The target is a PaaI family thioesterase from Nocardia, possibly a single domain of the protein, and the binder is a 72-residue minibinder.

Target sequence: MFRVPLAPATGAAVSRVDPLTLAIIADTAVGSAVISRQPGRATGVMAELCIDHVGTPADEATALDIVAETLGSGPDTGTGRATVRDDTGVVVAHVVGVVALDPAGGRVPERAGSRSFDPPDIRLVPLDSDSVRVEIRPDMLNDRGTVHGGVLLGLAQRAQELFQLYRRVGCRPLRMSIDYLRPAPPDRHLVLRSSFERRGRRLWIVRTEILDRGGRTVAIAHGTGVVADPAAKDSLESRG

Starting design: MVKLRELSEEEIKEAERLVKKAAKKDPEVKEFLGIDIIKIGKDLSLVLVLFEDKKGNFRIRVVPEKNKKKKR

The predicted pose of the binder on its target:
């Protein structure tokens, strides 16, 4: 019933980067920036990620430029931030994240080719007005064989979009955050269940719990959005 | 999260092409750190070129590219 169309990324295509793709870019930016400052061949997993949505790329934009940096590091964690801009100078998002570090996790570098994700073909299957199921695919996995943190955040945002659709309300996203509680195993599927923390006239705060096949919570996400009026809701849905 | 790695000579050439393709102003690259790809349907990809600039910042340039025709 519900489908999220994927906009093509040609010419001005960066103006249509969807939330799942943006979440993967955000995870990559912060995670890589933190790891790049570590001695040796340290590895890590995202413990926390937050995206503040501040703008939409200009229609004529042809690329995104991300600048990322480490804000601080300890023996067990690193904190990073990133600013996502289009190539016309529009600020699209600010990102902050915390990486749980594994200094002993290095391994021999591979001279492999580019890695590839194909997240736009991910289907959310509604279970009820609050919950969706997503089948786990190999292209959703990080190098540890668990579901990629950016994918988890993006799936939570898509689940919240469906949550809004069932209630016939569109929200413009302001902020999406996620706390990663345990690795998401690559076993069959995830269930994402959303509920209100707050349902105001102008602002919604929605919590999304991400459950593995066994019903364990692997992550908890929160989204804050501005509620559109009925006329704006119709326009937002038609634009995709 | 993308793992940072040494790039091959061919990958460095591709990274240079991609960074320059979409730039109004060439970024001052100190070192390329990686390439990643996010597919957008059948026809298009977003290519992420990871690099350190000469100011020491970690950068990512995201550039759309048409997919090559591949049969499976």
């Amino acid at each position: 019933m519900f489908r999220v169309p994927l906009a093509p990324a040609t010419g001005a295509a960066v103006s249509r980067v969807d939330p799942l793709t943006l979440a993967i870019i955000a995870d990559t930016a912060v995670g890589s920036a933190v790891i790049s400052r570590q001695p040796g061949r340290a590895t890590g997993v995202m413990a926390e990620l937050c995206i503040d949505h501040v703008g939409t790329p200009a229609d004529e934009a042809t690329a995104l430029d991300i600048v990322a940096e480490t804000l601080g590091s300890g023996p067990d964690t690193g904190t990073g931030r990133a600013t996502v801009r289009d190539d016309t100078g529009v600020v699209v998002a600010h990102v902050v994240g915390v990486v749980a570090l594994d200094p002993a996790g290095g391994r021999v570098p591979e001279r492999a080719g580019s890695r590839s994700f194909d997240p736009p073909d991910i289907r959310l299957v509604p279970l009820d007005s609050d919950s969706v199921r997503v089948e786990i695919r190999p292209d959703m996995l990080n190098d540890r064989g668990t579901v990629h943190g950016g994918v988890l955040l993006g799936l939570a945002q898509r689940a919240q979009e469906l949550f809004q659709l069932y209630r016939r309300v569109g929200c413009r996203p302001l902020r999406m955050s996620i706390d990663y509680l345990r690795p998401a195993p690559p076993d069959r599927h995830l269930v994402l269940r959303s509920s209100f923390e707050r349902r105001g006239r102008r602002l919604w705060i929605v919590r999304t719990e991400i459950l593995d096949r066994g019903g364990r919570t692997v992550a908890i996400a929160h989204g804050t959005g501005v509620v559109a009026d009925p006329a704006a809701k119709d326009s937002l849905e038609s634009r995709g | 999260m993308v793992k940072l790695r040494e790039l091959s000579e061919e990958e460095i050439k591709e990274a240079e092409r991609l960074v320059k393709k979409a730039a109004k102003k060439d970024p001052e690259v100190k070192e390329f750190l990686g390439i990643d790809i996010i597919k957008i349907g059948k026809d298009l990809s977003l290519v992420l070129v990871l690099f350190e600039d000469k100011k020491g910042n970690f950068r990512i340039r995201v550039v759309p590219e048409k997919n090559k025709k591949k049969k499976r």

All structures here are predictions, and every judgment of binding is computed from their interfaces rather than measured.

The starting design pairs two of its three strands with the target backbone. In the first strand, Ile37 and Lys39 hydrogen-bond to the target's Arg115–Phe117 stretch. In the third, Phe58, Ile60 and Val62 pair with target Ala68, Ile66 and Leu64. These three binder side chains, along with Ile38 and Leu48, also rest on the target helix around Ile25 and Thr28, as does the binder's N-terminus. Each variant is compared with the baseline, the best design up to that point. Replacements always refer to the binder.

The first variant combines I35T and R61W and is predicted to impair binding severely. The model cannot place it with confidence. Binder Ile35 only grazes the target, whereas Arg61 forms a salt bridge with target Asp65 that tryptophan cannot make. Losing that charge pair is a plausible cause, though the replacements are not tested separately.

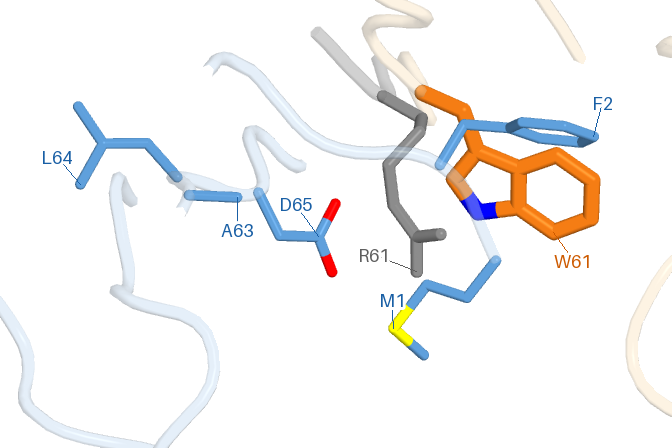
R61W is shown near target Leu64 and Asp65, with the old side chain in gray, the new one in orange and target residues in blue. Here and below, any dashes link polar atoms that lie close in one sampled model; the text counts only contacts that most of the models share.

With A22S, I37N and L50E, the design comes out far behind in the prediction and has no reliable pose. Binder Ile37 lies against target Ser114 and Ser116, and asparagine suits a strand less well than a β-branched residue does. Glu50 would also bring a charge close to target Thr28 and Ser32.

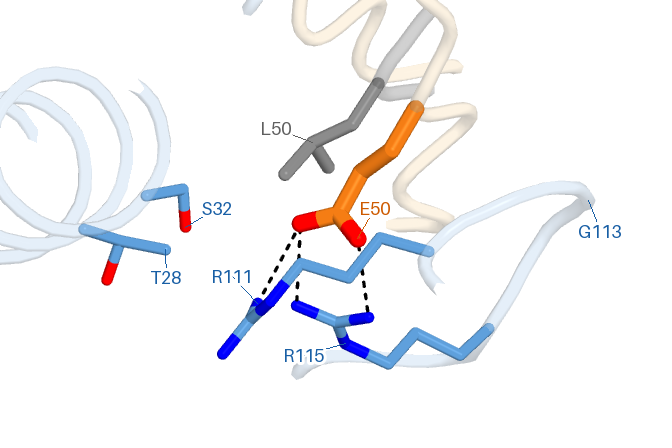
L50E is drawn with target Thr28, Ser32 and Arg111.

K3R, L44V and I60Y together make the design much less likely to bind, by the model, leaving its placement uncertain. Binder Ile60 fits among target Thr28, Ala29 and Ile66, where a tyrosine ring may be too large. Valine also shortens the side chain that reaches target Pro8.

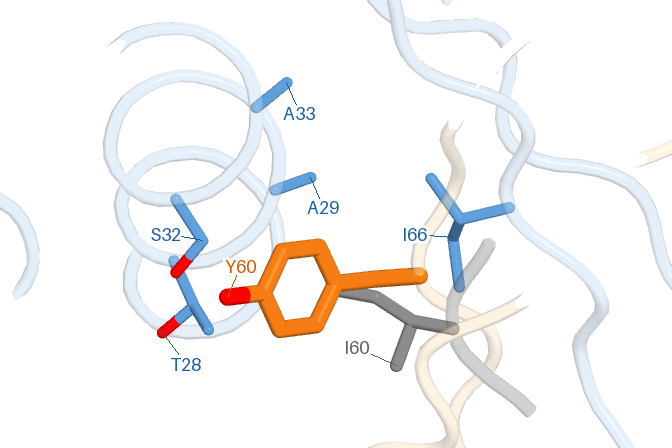
I60Y, laid onto the earlier design's pose, appears beside target Thr28, Ala29 and Ile66.

Pairing I38E with L44V is predicted to impair binding greatly, and no dependable complex emerges. Binder Ile38 covers a mostly nonpolar patch of target Thr21, Ile24 and Pro119. Glutamate there would probably shed water without gaining a charged partner, although L44V may share the blame.

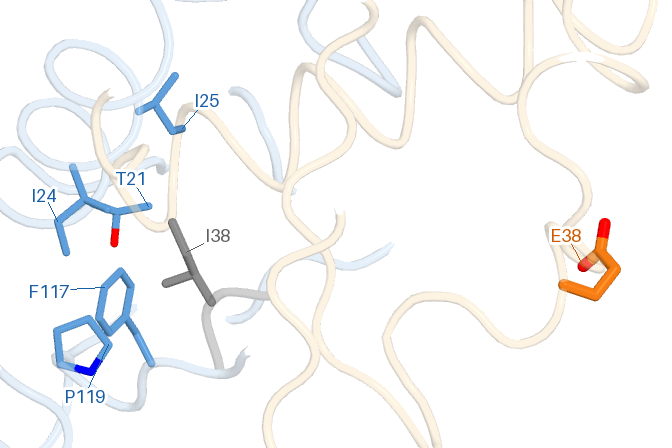
I38E is overlaid on the earlier design's pose, with target Thr21, Ile24 and Pro119.

The variant carrying A22I, F58W and V62K falls far behind in the prediction. Its position on the target is unresolved. In the baseline, Phe58 lies on target Ser32, Ala33 and Ala68, and Val62 on target Ile25 and Leu64. Tryptophan may crowd the first site, while lysine would put a charge into the hydrophobic second one.

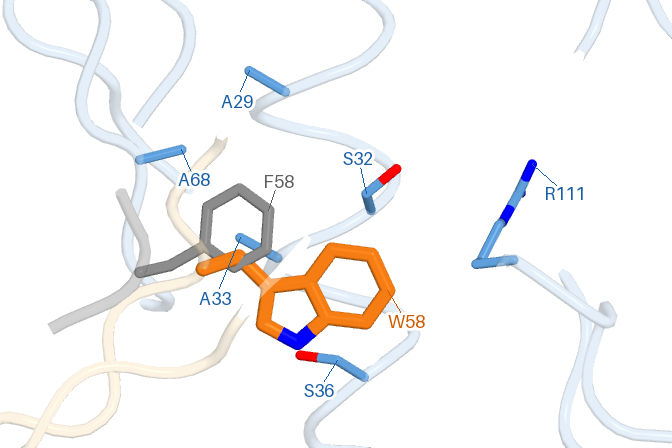
F58W is seen with target Ser32, Ala33 and Ala68.

M1L, S8Y and I37D leave the design far less likely to bind, by the model, with no trustworthy pose. Binder Met1 hydrogen-bonds through its backbone to target Asp27 and His148 and nestles against target Gly31, Ile35 and Gly44. Branched leucine may fit there less well, and aspartate is a poor strand former for position 37. Binder Ser8 has no lasting contact to lose.

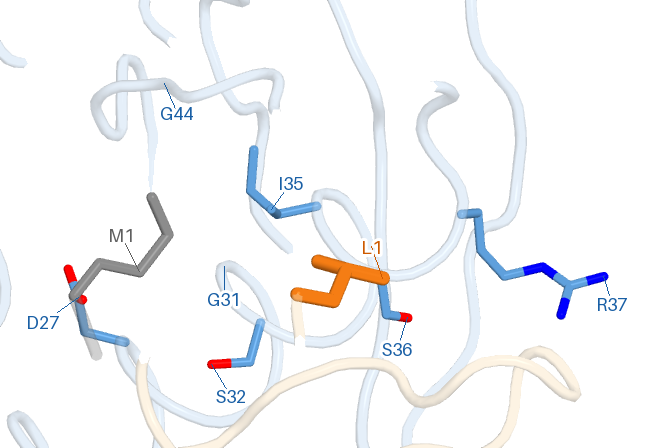
M1L, placed on the earlier design's pose, is shown with target Asp27, Gly31, Ile35 and Gly44.

Next come M1Y, K24I and P64W, which are predicted to impair binding. The model is unsure where this variant sits. Binder Lys24 and Pro64 make only glancing contact, so a rigid ring in place of the flexible Met1 is one suspect. Replacing the proline could also alter the third strand.

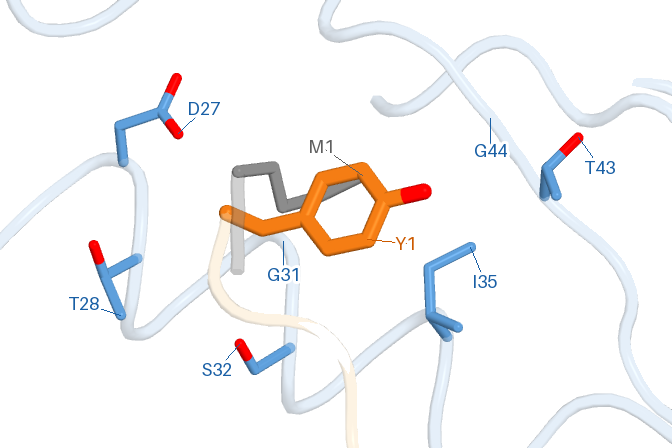
M1Y is drawn among target Asp27, Gly31, Ile35 and Gly44.

The combination K3E, D36E and I37T is predicted to improve binding. Binder Thr37 gives up isoleucine's packing on target Ser114 and Ser116 but keeps the backbone bonds to target Arg115 and Phe117. Unlike asparagine and aspartate, threonine is β-branched, which may preserve the strand in these polar surroundings. The longer Glu36 now lies against target Arg115, and binder Met1 gains target Val45. Glu3 settles against target Asp143 despite their like charges, so not every replacement need be helping. All three enter the baseline.

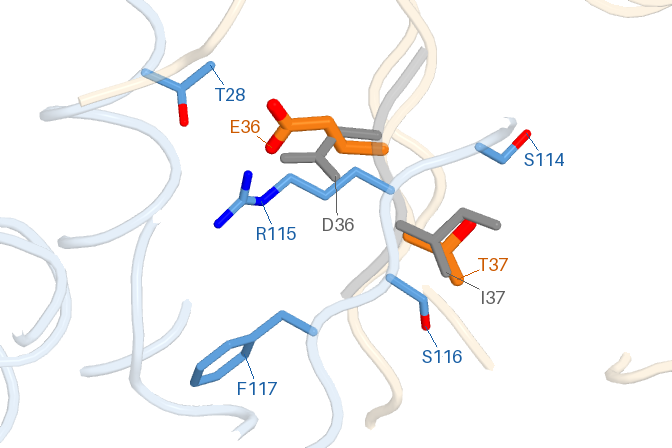
I37T and D36E are shown along target Ser114, Arg115, Ser116 and Phe117.

Adding E6A, E36H and I38A puts the design far behind in the prediction, without a credible pose. Binder Glu6 has no steady partner, but histidine removes the acidic side chain next to target Arg115. Alanine at 38 would leave target Thr21 and Ile24 largely uncovered, which is probably costly.

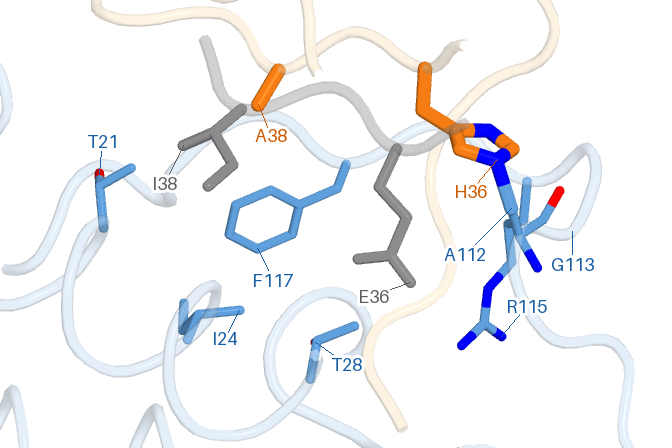
I38A and E36H appear with target Thr21, Ile24 and Arg115.

A variant with I40L and L50M is less likely to bind, by the model. Binder residue 40 shifts from target Ala13 to target Leu6, and Met50 merely brushes target Thr28, on which leucine rests. The first strand loosens too: Glu36 leaves target Arg115, and Thr37 loses its backbone bond to target Phe117. Binder Arg5 also drops its hydrogen bond to target Gly113.

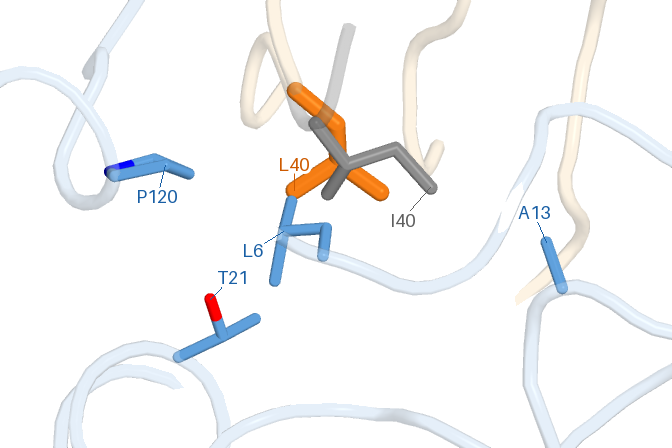
I40L is drawn with target Leu6, Ala13, Thr21 and Pro120.

I40L returns alongside D26S and I35M, and this variant comes out ahead in the prediction. Binder Leu40 now leans on target Pro120 instead of Ala13. Neither Ser26 nor Met35 makes steady contact, while Met1 loses target Val45 and Arg5 loses target Gly113, so the contacts do not readily explain the gain. The effect of I40L evidently cannot be judged apart from its companions. All three replacements are carried forward.

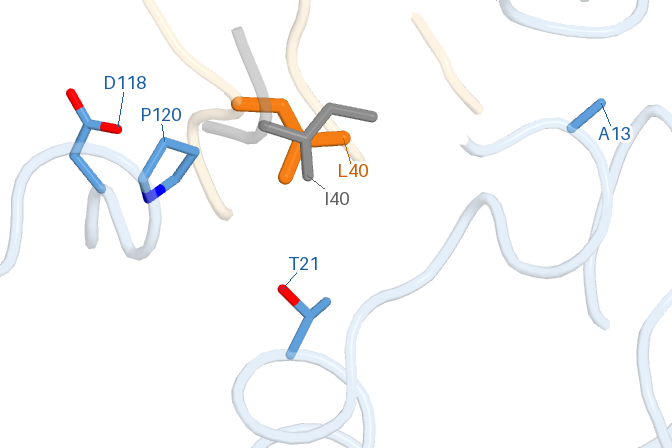
I40L is shown with target Ala13, Asp118 and Pro120.

Together, K24I and E52K are predicted to impair binding. There are new contacts: binder Ile24 packs against target Asp87 and Thr88, and Glu36 bonds to the backbone of target Arg115. However, Phe58 loses target Ser36. Binder Glu52 sits just within reach of target Arg37, while Lys52 has no steady partner, perhaps because the positive charges repel.

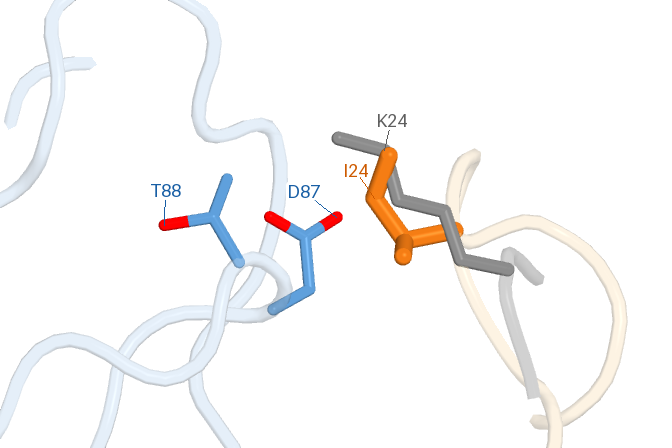
K24I is seen beside target Asp87 and Thr88.

E3Y, F58E and P64G make binding much less likely, by the model, and no convincing pose is found. In this baseline, Glu3 forms a salt bridge with target Arg111 and Pro64 touches target Leu6. The variant removes both side chains and swaps the Phe58 ring for a charge against target Ala33 and Ala68. Any of these could contribute.

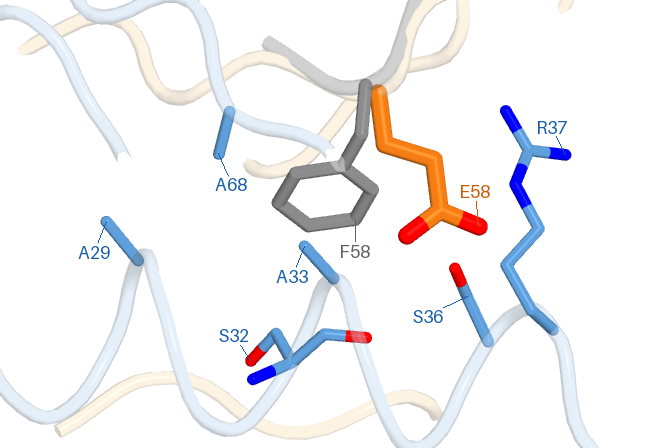
F58E, superimposed on the earlier design's pose, is shown with target Ser32, Ala33, Ser36 and Ala68.

The pair L4S and G56Q lands far behind in the prediction. Binder Leu4 covers target Ile35 and Ser36, whereas the small, polar serine holds no contact. Gln56 retains glycine's backbone hydrogen bond to target Arg37. The lost hydrophobic packing is therefore the more visible explanation, though glutamine could also strain the backbone.

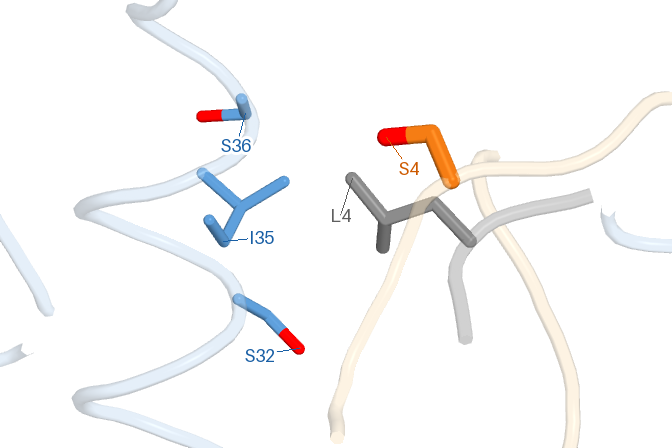
L4S is drawn with target Ser32, Ile35 and Ser36.

With A22G and L44I, the design is more likely to bind, by the model. Binder Leu44 has no steady contact in this baseline, but isoleucine reaches target Thr10, while Gly22 gives up alanine's contact with target Thr62. Isoleucine offers strand-friendly branching with one more carbon than the valine tried earlier, which may help. The pair joins the baseline.

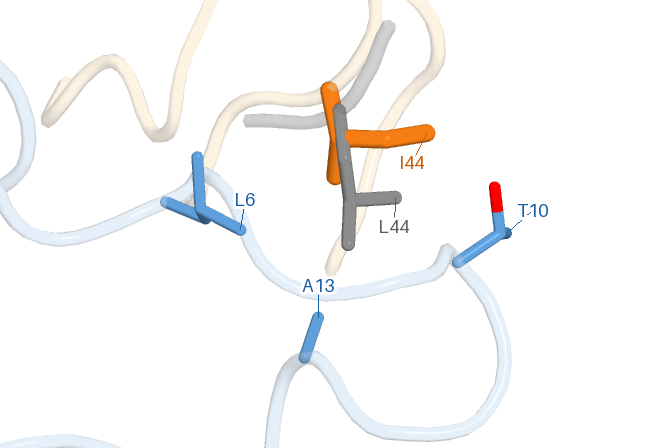
L44I appears with target Leu6, Thr10 and Ala13.

L40Y with F58V is predicted to impair binding sharply. Binder Tyr40 keeps target Pro120 but trades Pro8 and Ala13 for Val4, Asp18 and Pro119. Val58 retains the backbone pairing with target Ala68, yet packs only on Ala33, where phenylalanine spans four target residues. Binder Ile38, Ile44 and Leu48 each lose a contact as well. Strand pairing apparently cannot make up for disturbed side-chain packing.

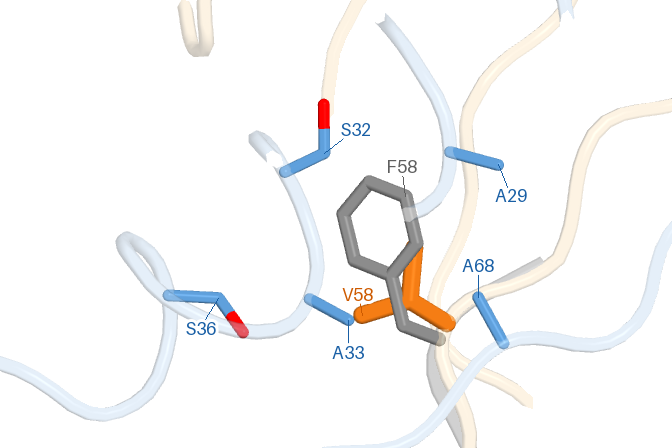
F58V is shown with target Ser32, Ala33, Ser36 and Ala68.

The set K39L, N57Y and I60R comes out far behind in the prediction and cannot be placed reliably. Leucine removes the positive charge of binder Lys39 beside target Asp118, and tyrosine adds bulk at target Val67. Arginine at 60, like tyrosine before it, is probably too large and polar for the space by target Ala29 and Ile66.

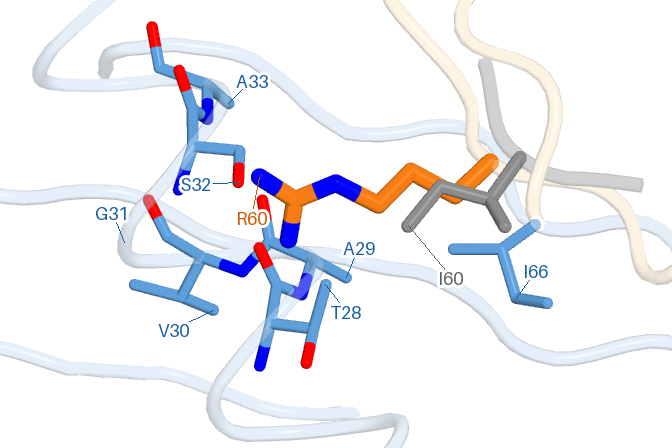
I60R, laid onto the earlier design's pose, is drawn with target Thr28, Ala29 and Ile66.

M1S, L46V and E52P render the design far less likely to bind, by the model, with its pose in doubt. Serine cannot fill the site of binder Met1, which in this baseline extends to target Met46 and Val99. Valine shortens the side chain touching target Ala13. Proline removes the salt bridge from Glu52 to target Arg37 and may disrupt the second strand.

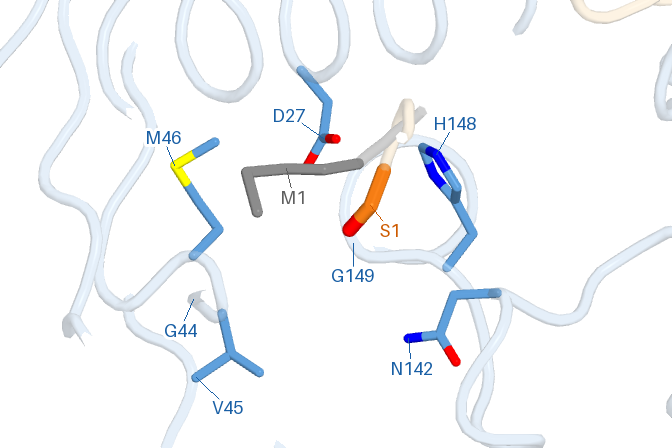
M1S is overlaid on the earlier design's pose, with target Asp27, Gly44, Met46 and His148.

The best design overall carries K3E, A22G, D26S, I35M, D36E, I37T, I40L and L44I. It comes out far ahead of the start in the prediction, with a confidently modelled interface.

Final design: MVELRELSEEEIKEAERLVKKGAKKSPEVKEFLGMETIKLGKDISLVLVLFEDKKGNFRIRVVPEKNKKKKR

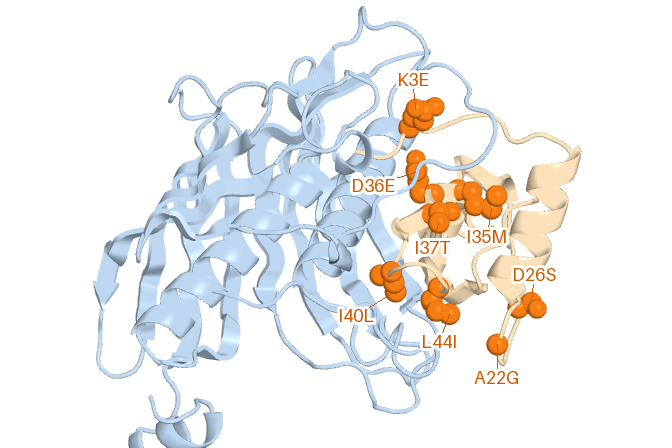
The final complex shows the target in pale blue, the binder in pale orange and side chains that differ from the start as orange spheres.

Because replacements always came in groups, the lessons for single positions are inferences. The predictions favor a binder that pairs its backbone with target Arg115–Phe117 and Leu64–Ala68 and covers the neighboring helix with well-fitted hydrophobic side chains. On the binder, that means flexible methionine at 1, phenylalanine at 58, and aliphatic residues at 4, 38, 48, 60 and 62. At the margins, the favored design has Leu40, Ile44 and a Thr37 that hydrogen-bonds to target Ser114. It also places complementary charges: Glu36 by target Arg115, Glu52 by target Arg37, Lys39 by target Asp118 and Arg61 by target Asp65. The predictions argue against charges at binder positions 38, 58, 60 and 62, against shrinking or enlarging the main hydrophobic anchors, and against poor strand formers at 37 and 52.